# Tuning an antibody against the B5 domain of phenylalanine-tRNA ligase

The target was the B5 domain of the phenylalanine-tRNA ligase beta subunit from Helicobacter hepaticus: IDEITIKTTFKAINQIIGIELDKEEIATILKRLNFKLDATCDENFFMVTVPNYRHDIQSIQDVAEEVLRIYGIDNVSS

The starting binder was an antibody Fv: VH: QVQLVQSGAEVKKPGASVKVSCKAFGYNFTIGFIHWVRQAPGQGLEWVGWIDIRAGITNYAQKFQGRVTMTRDTSISTAYMELSRLRSDDTAVYYCARENIFEDAFDIWGQGTMVTVSS VL: DIQMTQSPSSVSASVGDRVTIACRASESIGNELNWYQQRPGKAPQLLIYAASRLQSGVPSRFSGSGSGTDFTLTINSLQPEDFATYYCQQLDDIPATFGGGTKLEIK

Modelled complex:
């Protein structure tokens, strides 16, 4: 399966999840999950390359839901 | 300014363990990654692994699996690397480095900690 | 693992010279290539990230180019403080890997 790339913004991700996360926090979560990030075009938006074993991630909605899921785990497990 | 300050030089015997500290100043040490890189005398740079500061999740180079443990204490802005069952070929300067998530590069390095393993 | 091959392993040059250092990745890394300078007895310092972008505070005589697998660091008008060892590094995939280094010595 070929890697897919999704164009998004930090603002769009925050709008989907309903929380205002810092862009560094969003980026750190995604890199932890082996997503590749490329922000060289514009700091306001970025390209996210999905690991080829994550067949469940196809859209910005899926990316945002992963961010929310990991953020929730980070904040509930204590 | 932004910096990483490491613990002092260590001299150890084969079979012992060493724990190197890396204290962060001037930035938010609650998220992001700290990498560890070593350099044997007169040699190049060798990646040891990383730690996700928020989650405590680690990823180690294969050759260090089972001998290295990376931890952190966010309350004192400090990362740690512990290497066990030391051998003479573990003699090296050990660096911690901050990953700048947007540059995909190590933009801040600690000063290095010399670990000497000799009988 | 992505292997980084750096050449030459050493170069001897004079102040004012132009020096070019090559780095090759074993597979495409896009532009995810970094260059570090390490002066004797010091920690490495970031010079260039994303193949061609200068880190803040780095003199404009340093430049980087390339994409995919072939990358170049160029130093124009070499200065005395530039005599150091230079490392390329990829962080496109884990484990992070470094080139073997290029030692730049005064002729």

Binder residues are marked HC (heavy chain) or LC (light chain) and numbered sequentially along each chain. Every structure and binding effect described here was computed, and none was measured.

The site centered on a helical stretch of the target running from K23, E24 and E25 through A27 and T28 to K31 and R32. It also took in target F10 and D74, and a strand carrying K36 and D38. The heavy-chain loops faced the helical part, while the light chain lay by the strand. Each round mutated the best design so far, called the baseline.

## Round 1: HC R54Y + HC E99P

Carrying HC R54Y + HC E99P, the binder was predicted to be severely impaired in binding relative to the baseline. HC R54 in CDR-H2 had formed a salt bridge with target E25 and rested against D74, while HC E99 in CDR-H3 had paired with target K31. The variant could not be placed reliably on the target. Either lost charge, or proline's constraint on the loop, could have been responsible.

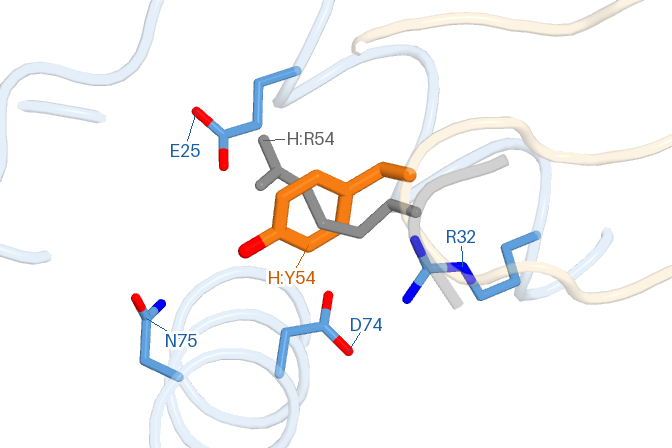
HC R54Y is shown with the old side chain in gray, the new one in orange, and target E25, R32, D74 and N75 in blue. Each close-up shows one of several predicted models, with close polar atoms joined by dashes; only those that persist from model to model count as bonds in the text.

## Round 2: LC R53S

Versus the baseline, LC R53S was predicted to bind about equally well. The CDR-L2 arginine had only grazed target T40, and serine made no lasting contact, suggesting that this position contributed little. The starting design remained the baseline.

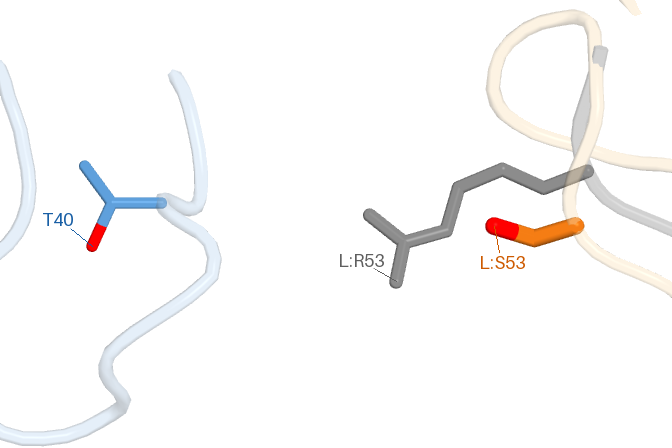
LC R53S is shown with target T40.

## Round 3: LC E32R

The LC E32R variant's predicted affinity for the target increased. In CDR-L1, glutamate had hardly reached target L37. Arginine lay against target K36 and hydrogen-bonded to the L37 backbone. Its length and ability to donate hydrogen bonds probably suited this strand, and the variant became the baseline.

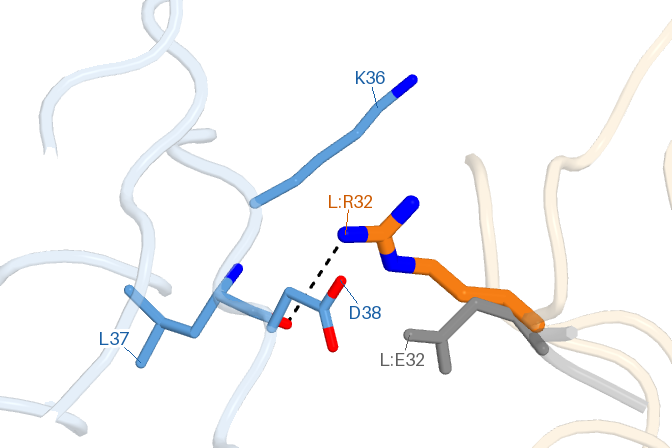
LC E32R is shown with target K36, L37 and D38.

## Round 4: HC F33L + LC N31K

Swapping in HC F33L + LC N31K left a weaker predicted binder. In CDR-H1, HC F33 had covered target T28 and K31, but leucine reached only T28. LC N31 had brushed target D38, and lysine found no steady partner. HC A55 and HC I57 also came off target R32, and LC R32 lost its hydrogen bond. The missing ring was a plausible cause, though the pair did not isolate it. Neither mutation was kept.

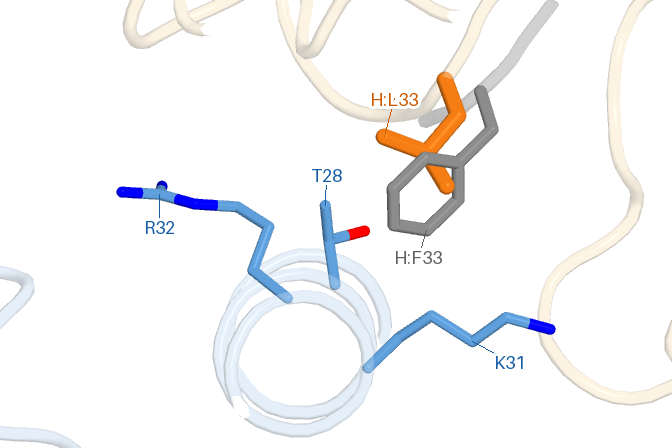
HC F33L is shown with target T28, K31 and R32.

## Round 5: HC D104V + LC R32W

With HC D104V + LC R32W, modelled binding was impaired relative to the baseline. Valine gave up the salt bridge from HC D104 in CDR-H3 to target K31. Tryptophan settled on target D38 and T40, replacing arginine's contacts with K36 and the L37 backbone. Both mutations traded polar interactions for hydrophobic side chains, apparently a poor exchange, and both were dropped.

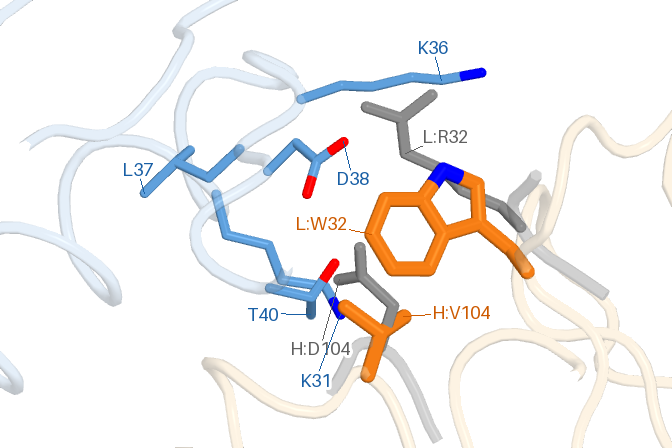
LC R32W + HC D104V is shown with target K31, K36, L37, D38 and T40.

## Round 6: HC I101L + HC F102E

Against the baseline, HC I101L + HC F102E was computed to bind worse. In CDR-H3, leucine preserved much of what HC I101 did, including packing against target A27 and K31 and a backbone hydrogen bond to K31. HC F102 had spread across target F10, K23, E24 and A27, whereas glutamate offered only a salt bridge to K23. That charge pair may not have repaid the lost nonpolar contact. The baseline stood.

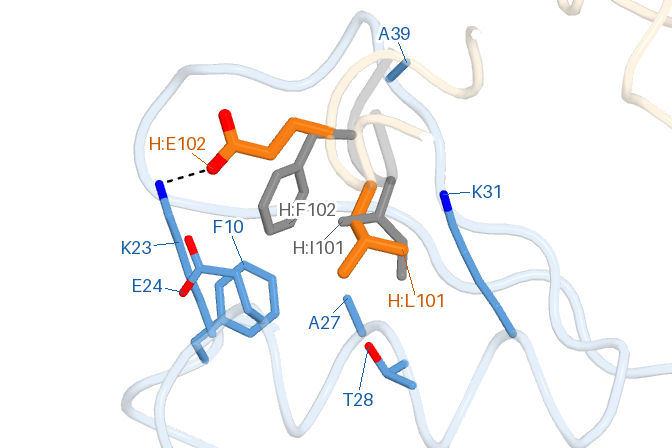
HC I101L + HC F102E is shown with target F10, K23, E24, A27 and K31.

## Round 7: HC I101N + HC D104I

The HC I101N + HC D104I variant's predicted affinity fell sharply. No dependable bound structure emerged, so only the old contacts offered clues. A polar amide replaced the hydrocarbon lying against target A27, T28 and K31, while a hydrocarbon replaced an acid paired with K31. This reversal probably mismatched the surface, and it was discarded.

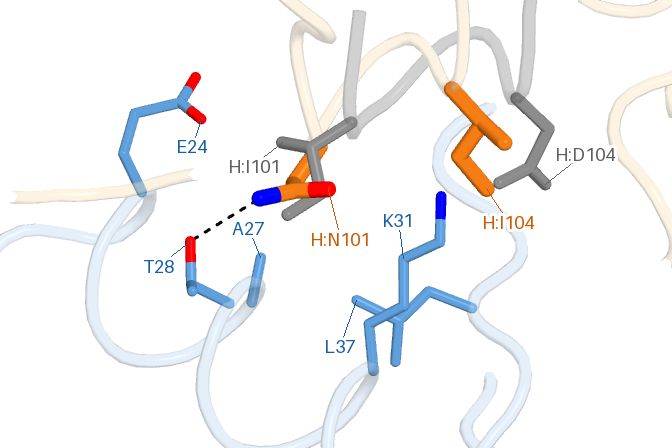
HC I101N + HC D104I is shown with target E24, A27, T28, K31 and L37.

## Round 8: HC I101W + LC R53K

Introducing HC I101W + LC R53K gave a binder expected to be weaker than the baseline. Tryptophan left target T28 and K31 for the patch around F10, and neighboring HC F102 lost touch with target K23 and E24. The large rings seemed to compete for one surface. LC K53 made no stable contact, at a position that had been marginal already. Neither mutation went forward.

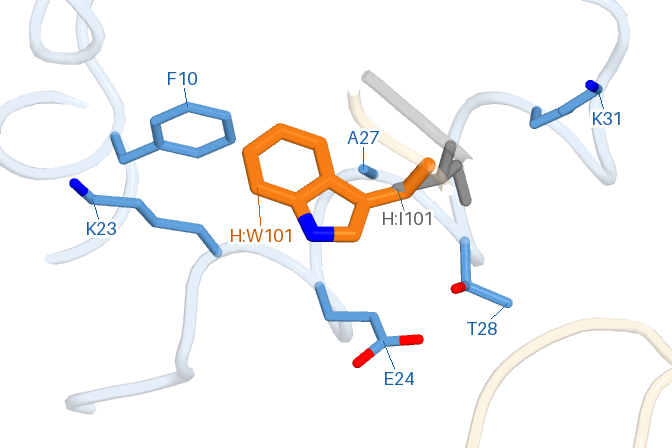
HC I101W is shown with target F10, K23, E24, A27, T28 and K31.

## Round 9: HC G32P + LC R32W

Carrying HC G32P + LC R32W, the binder was greatly impaired in predicted binding, and its position on the target was uncertain. HC G32 had only skimmed target T28, but it sat between HC I31 and HC F33, which both pressed on the helix. Proline may have distorted that loop, while tryptophan removed the arginine bonded to the target L37 backbone. The baseline was unchanged.

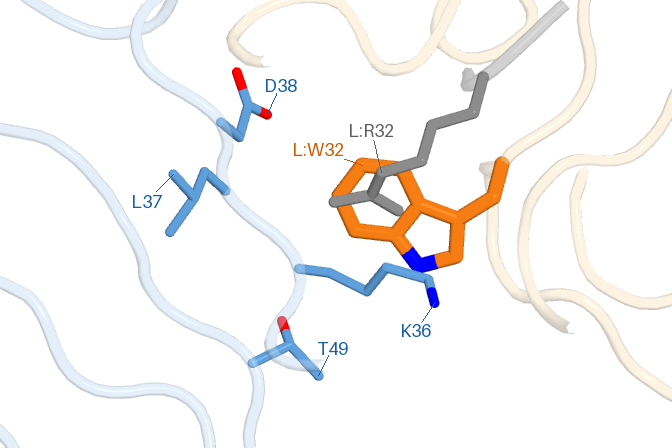
LC R32W is shown with target K36, L37, D38 and T49.

## Round 10: HC R54K + HC A55D

Versus the baseline, HC R54K + HC A55D was predicted to bind far worse, with no trustworthy complex to inspect. Lysine retained the charge that had paired with target E25. Aspartate might have seemed a match for target R32, but HC A55 had already been touching that residue, perhaps leaving no room for a larger, charged group. The pair was set aside.

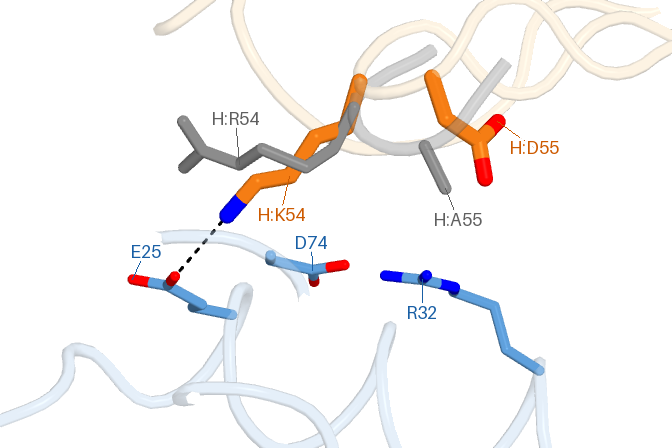
HC R54K + HC A55D is shown with target E25, R32 and D74.

## Round 11: HC A55K

The HC A55K variant's computed affinity decreased steeply, and it was not kept. No reliable binding mode was found once lysine replaced the alanine resting on target R32. Charge repulsion may have contributed, but variants with either charge here had now fared badly, hinting that small size mattered.

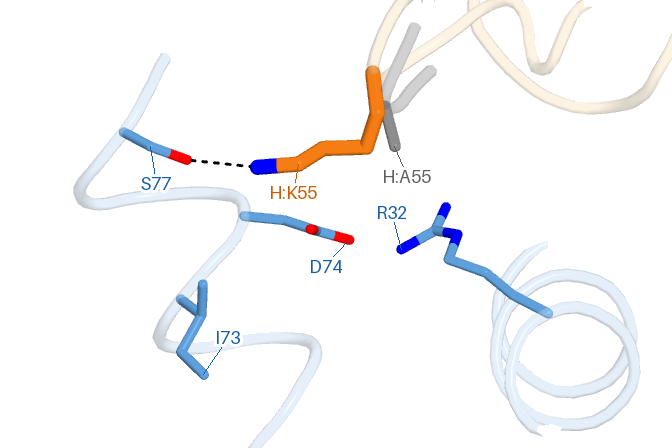
HC A55K is shown with target R32, I73, D74 and S77.

## Round 12: HC D52S + LC R32Y

Swapping in HC D52S + LC R32Y weakened predicted binding. Serine lost the salt bridge from HC D52 to target R32, and its CDR-H2 neighbors HC A55 and HC I57 also let go of that arginine. Tyrosine still lay against target K36 but made no hydrogen bond to L37. New contacts, including HC F33 against target R32, apparently did not compensate, and the baseline held.

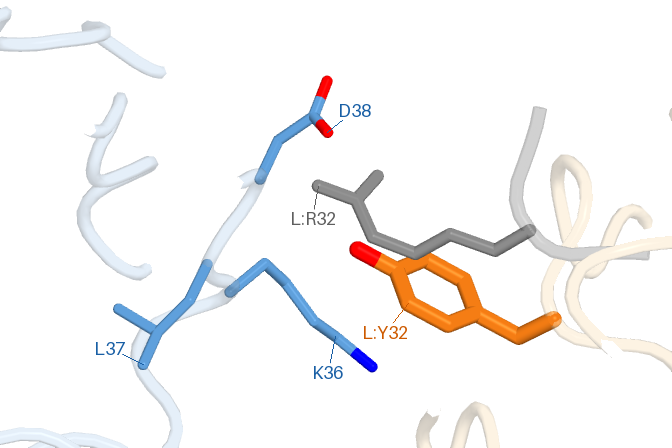
LC R32Y is shown with target K36, L37 and D38.

## Round 13: HC I101V + HC F102L

With HC I101V + HC F102L, predicted binding improved over the baseline. Valine kept its contacts with target A27 and K31, including the backbone hydrogen bond, and exchanged T28 for E24. Leucine still covered target F10, K23 and E24. Meanwhile, LC Y49 and LC A50 gained contact with target T40. Smaller hydrophobic side chains may have let the Fv settle more comfortably. Both mutations joined LC E32R in the baseline.

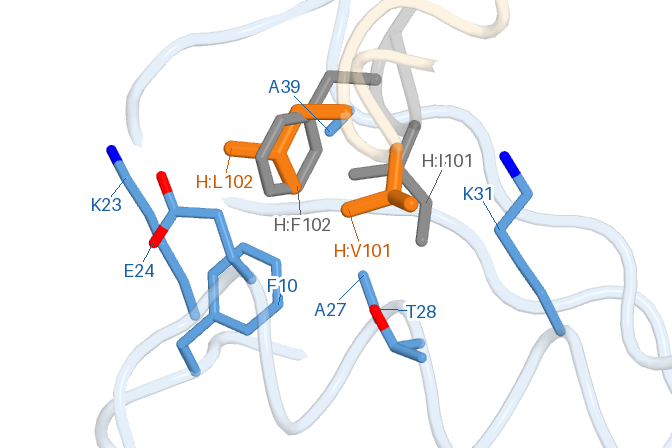
HC I101V + HC F102L is shown with target F10, K23, E24, A27, T28 and K31.

## Round 14: HC D104N + LC D92S

Compared with the baseline, HC D104N + LC D92S was modelled to bind better. Asparagine held target K31 by a hydrogen bond in place of a salt bridge, while HC E99 still supplied a countercharge. In CDR-L3, serine surrendered the salt bridge to target K36, but LC D93 took it over.

LC R32 exchanged its backbone hydrogen bond for a salt bridge with target D38, though it also came close to the like charge of K36, and the light chain's packing on target T40 disappeared. These mixed changes did not clearly explain the gain. Both mutations were carried forward.

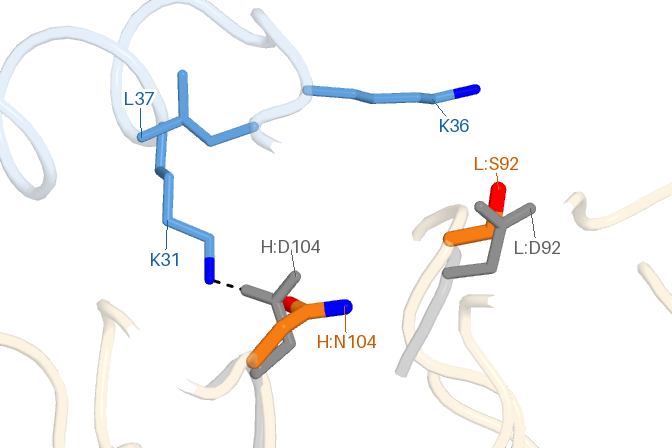
HC D104N + LC D92S is shown with target K31, K36 and L37.

## Round 15: HC F33T

The HC F33T variant's predicted affinity dropped far below the baseline's. Threonine maintained none of the ring's contacts with target T28 and K31, and HC V101 lost its backbone hydrogen bond to target K31. Together with round 4, this suggested that a broad side chain was needed here. Phenylalanine stayed.

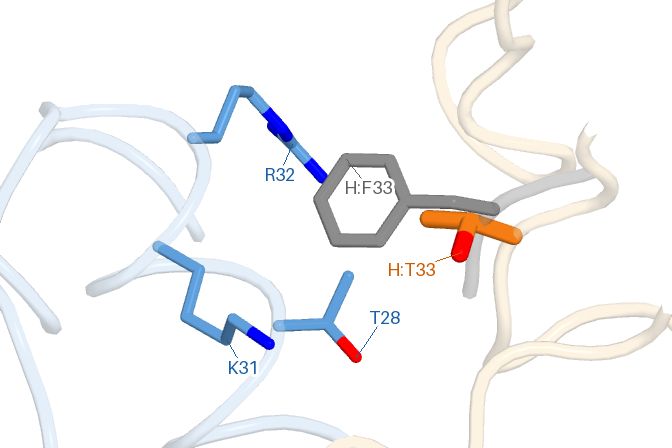
HC F33T is shown with target T28, K31 and R32.

## Round 16: HC L102P

Introducing HC L102P left a much weaker predicted binder. Where leucine had nestled against target F10, K23 and E24, proline only brushed F10 and A27. HC V101 also lost its contact with target E24 and its hydrogen bond to K31, so proline probably reshaped the loop. Despite new contacts along the target strand, the mutation was rejected.

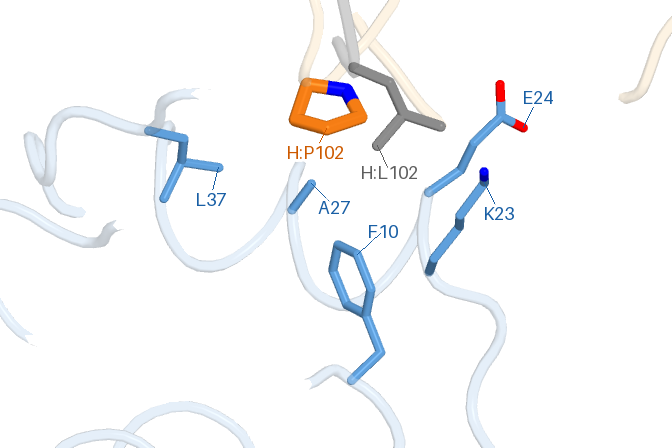
HC L102P is shown with target F10, K23, E24, A27 and L37.

## Round 17: HC R54K

Carrying HC R54K, the binder was essentially unchanged in predicted binding. Lysine reproduced arginine's salt bridge with target E25 and its contact with D74, although HC A55 and HC I57 slipped off target R32. This pointed to HC A55D as the likelier problem in round 10, albeit on a different baseline. Arginine was retained.

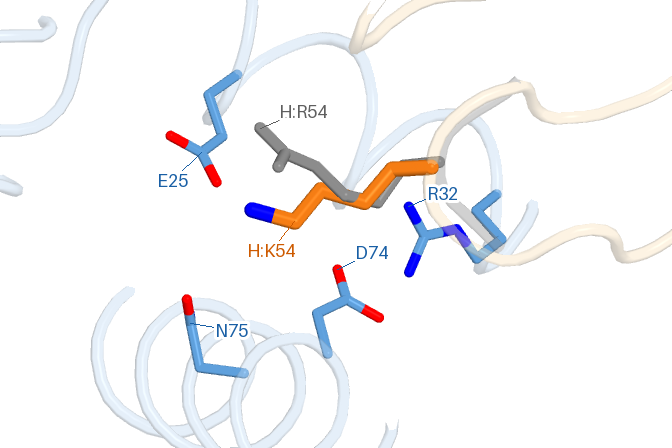
HC R54K is shown with target E25, R32, D74 and N75.

## Round 18: HC R54V

Versus the baseline, HC R54V was predicted to bind worse. Valine still touched target D74 but could not form the salt bridge with E25. Given that lysine was tolerated, a long, positively charged side chain seemed to be what counted. The baseline was kept.

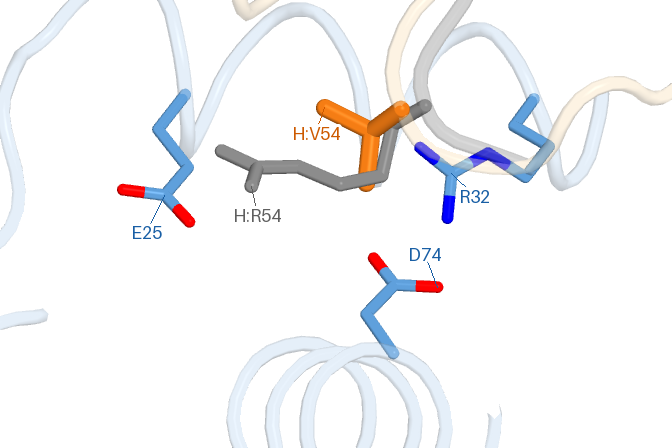
HC R54V is shown with target E25, R32 and D74.

## What this target wants from a binder

The best design came from round 14 and was predicted to bind far better than the start. It carried HC I101V + HC F102L + HC D104N + LC E32R + LC D92S.

Its sequence was: VH: QVQLVQSGAEVKKPGASVKVSCKAFGYNFTIGFIHWVRQAPGQGLEWVGWIDIRAGITNYAQKFQGRVTMTRDTSISTAYMELSRLRSDDTAVYYCARENVLENAFDIWGQGTMVTVSS VL: DIQMTQSPSSVSASVGDRVTIACRASESIGNRLNWYQQRPGKAPQLLIYAASRLQSGVPSRFSGSGSGTDFTLTINSLQPEDFATYYCQQLSDIPATFGGGTKLEIK

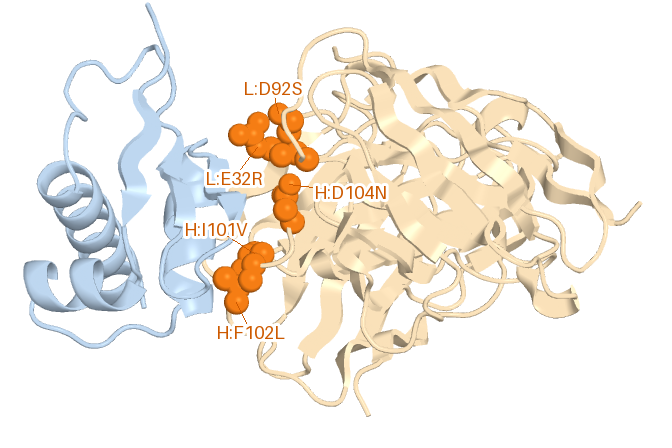
The final complex is shown with the target in pale blue, the binder in pale orange, and side chains that differ from the start as orange spheres.

Along the helix, the predictions favored an aromatic ring at HC 33 over target T28 and K31, with modest hydrophobic side chains at HC 101 and HC 102 covering the surface from target K31 to F10. Around that core they favored complementary charges: arginine or lysine at HC 54 for target E25, an acid at HC 52 for target R32, and an acid at HC 99 plus a polar partner at HC 104 for target K31. The evidence for HC 52, HC 99 and HC 104 came only from paired mutations.

On the strand, the predictions favored arginine at LC 32, within reach of target L37 and D38, and the best design kept a CDR-L3 acid beside target K36. They argued against a larger, charged residue in place of HC A55, a small one at HC 33, tryptophan at HC 101, hydrophobic residues at HC 104, and proline in the heavy-chain loops that meet the helix.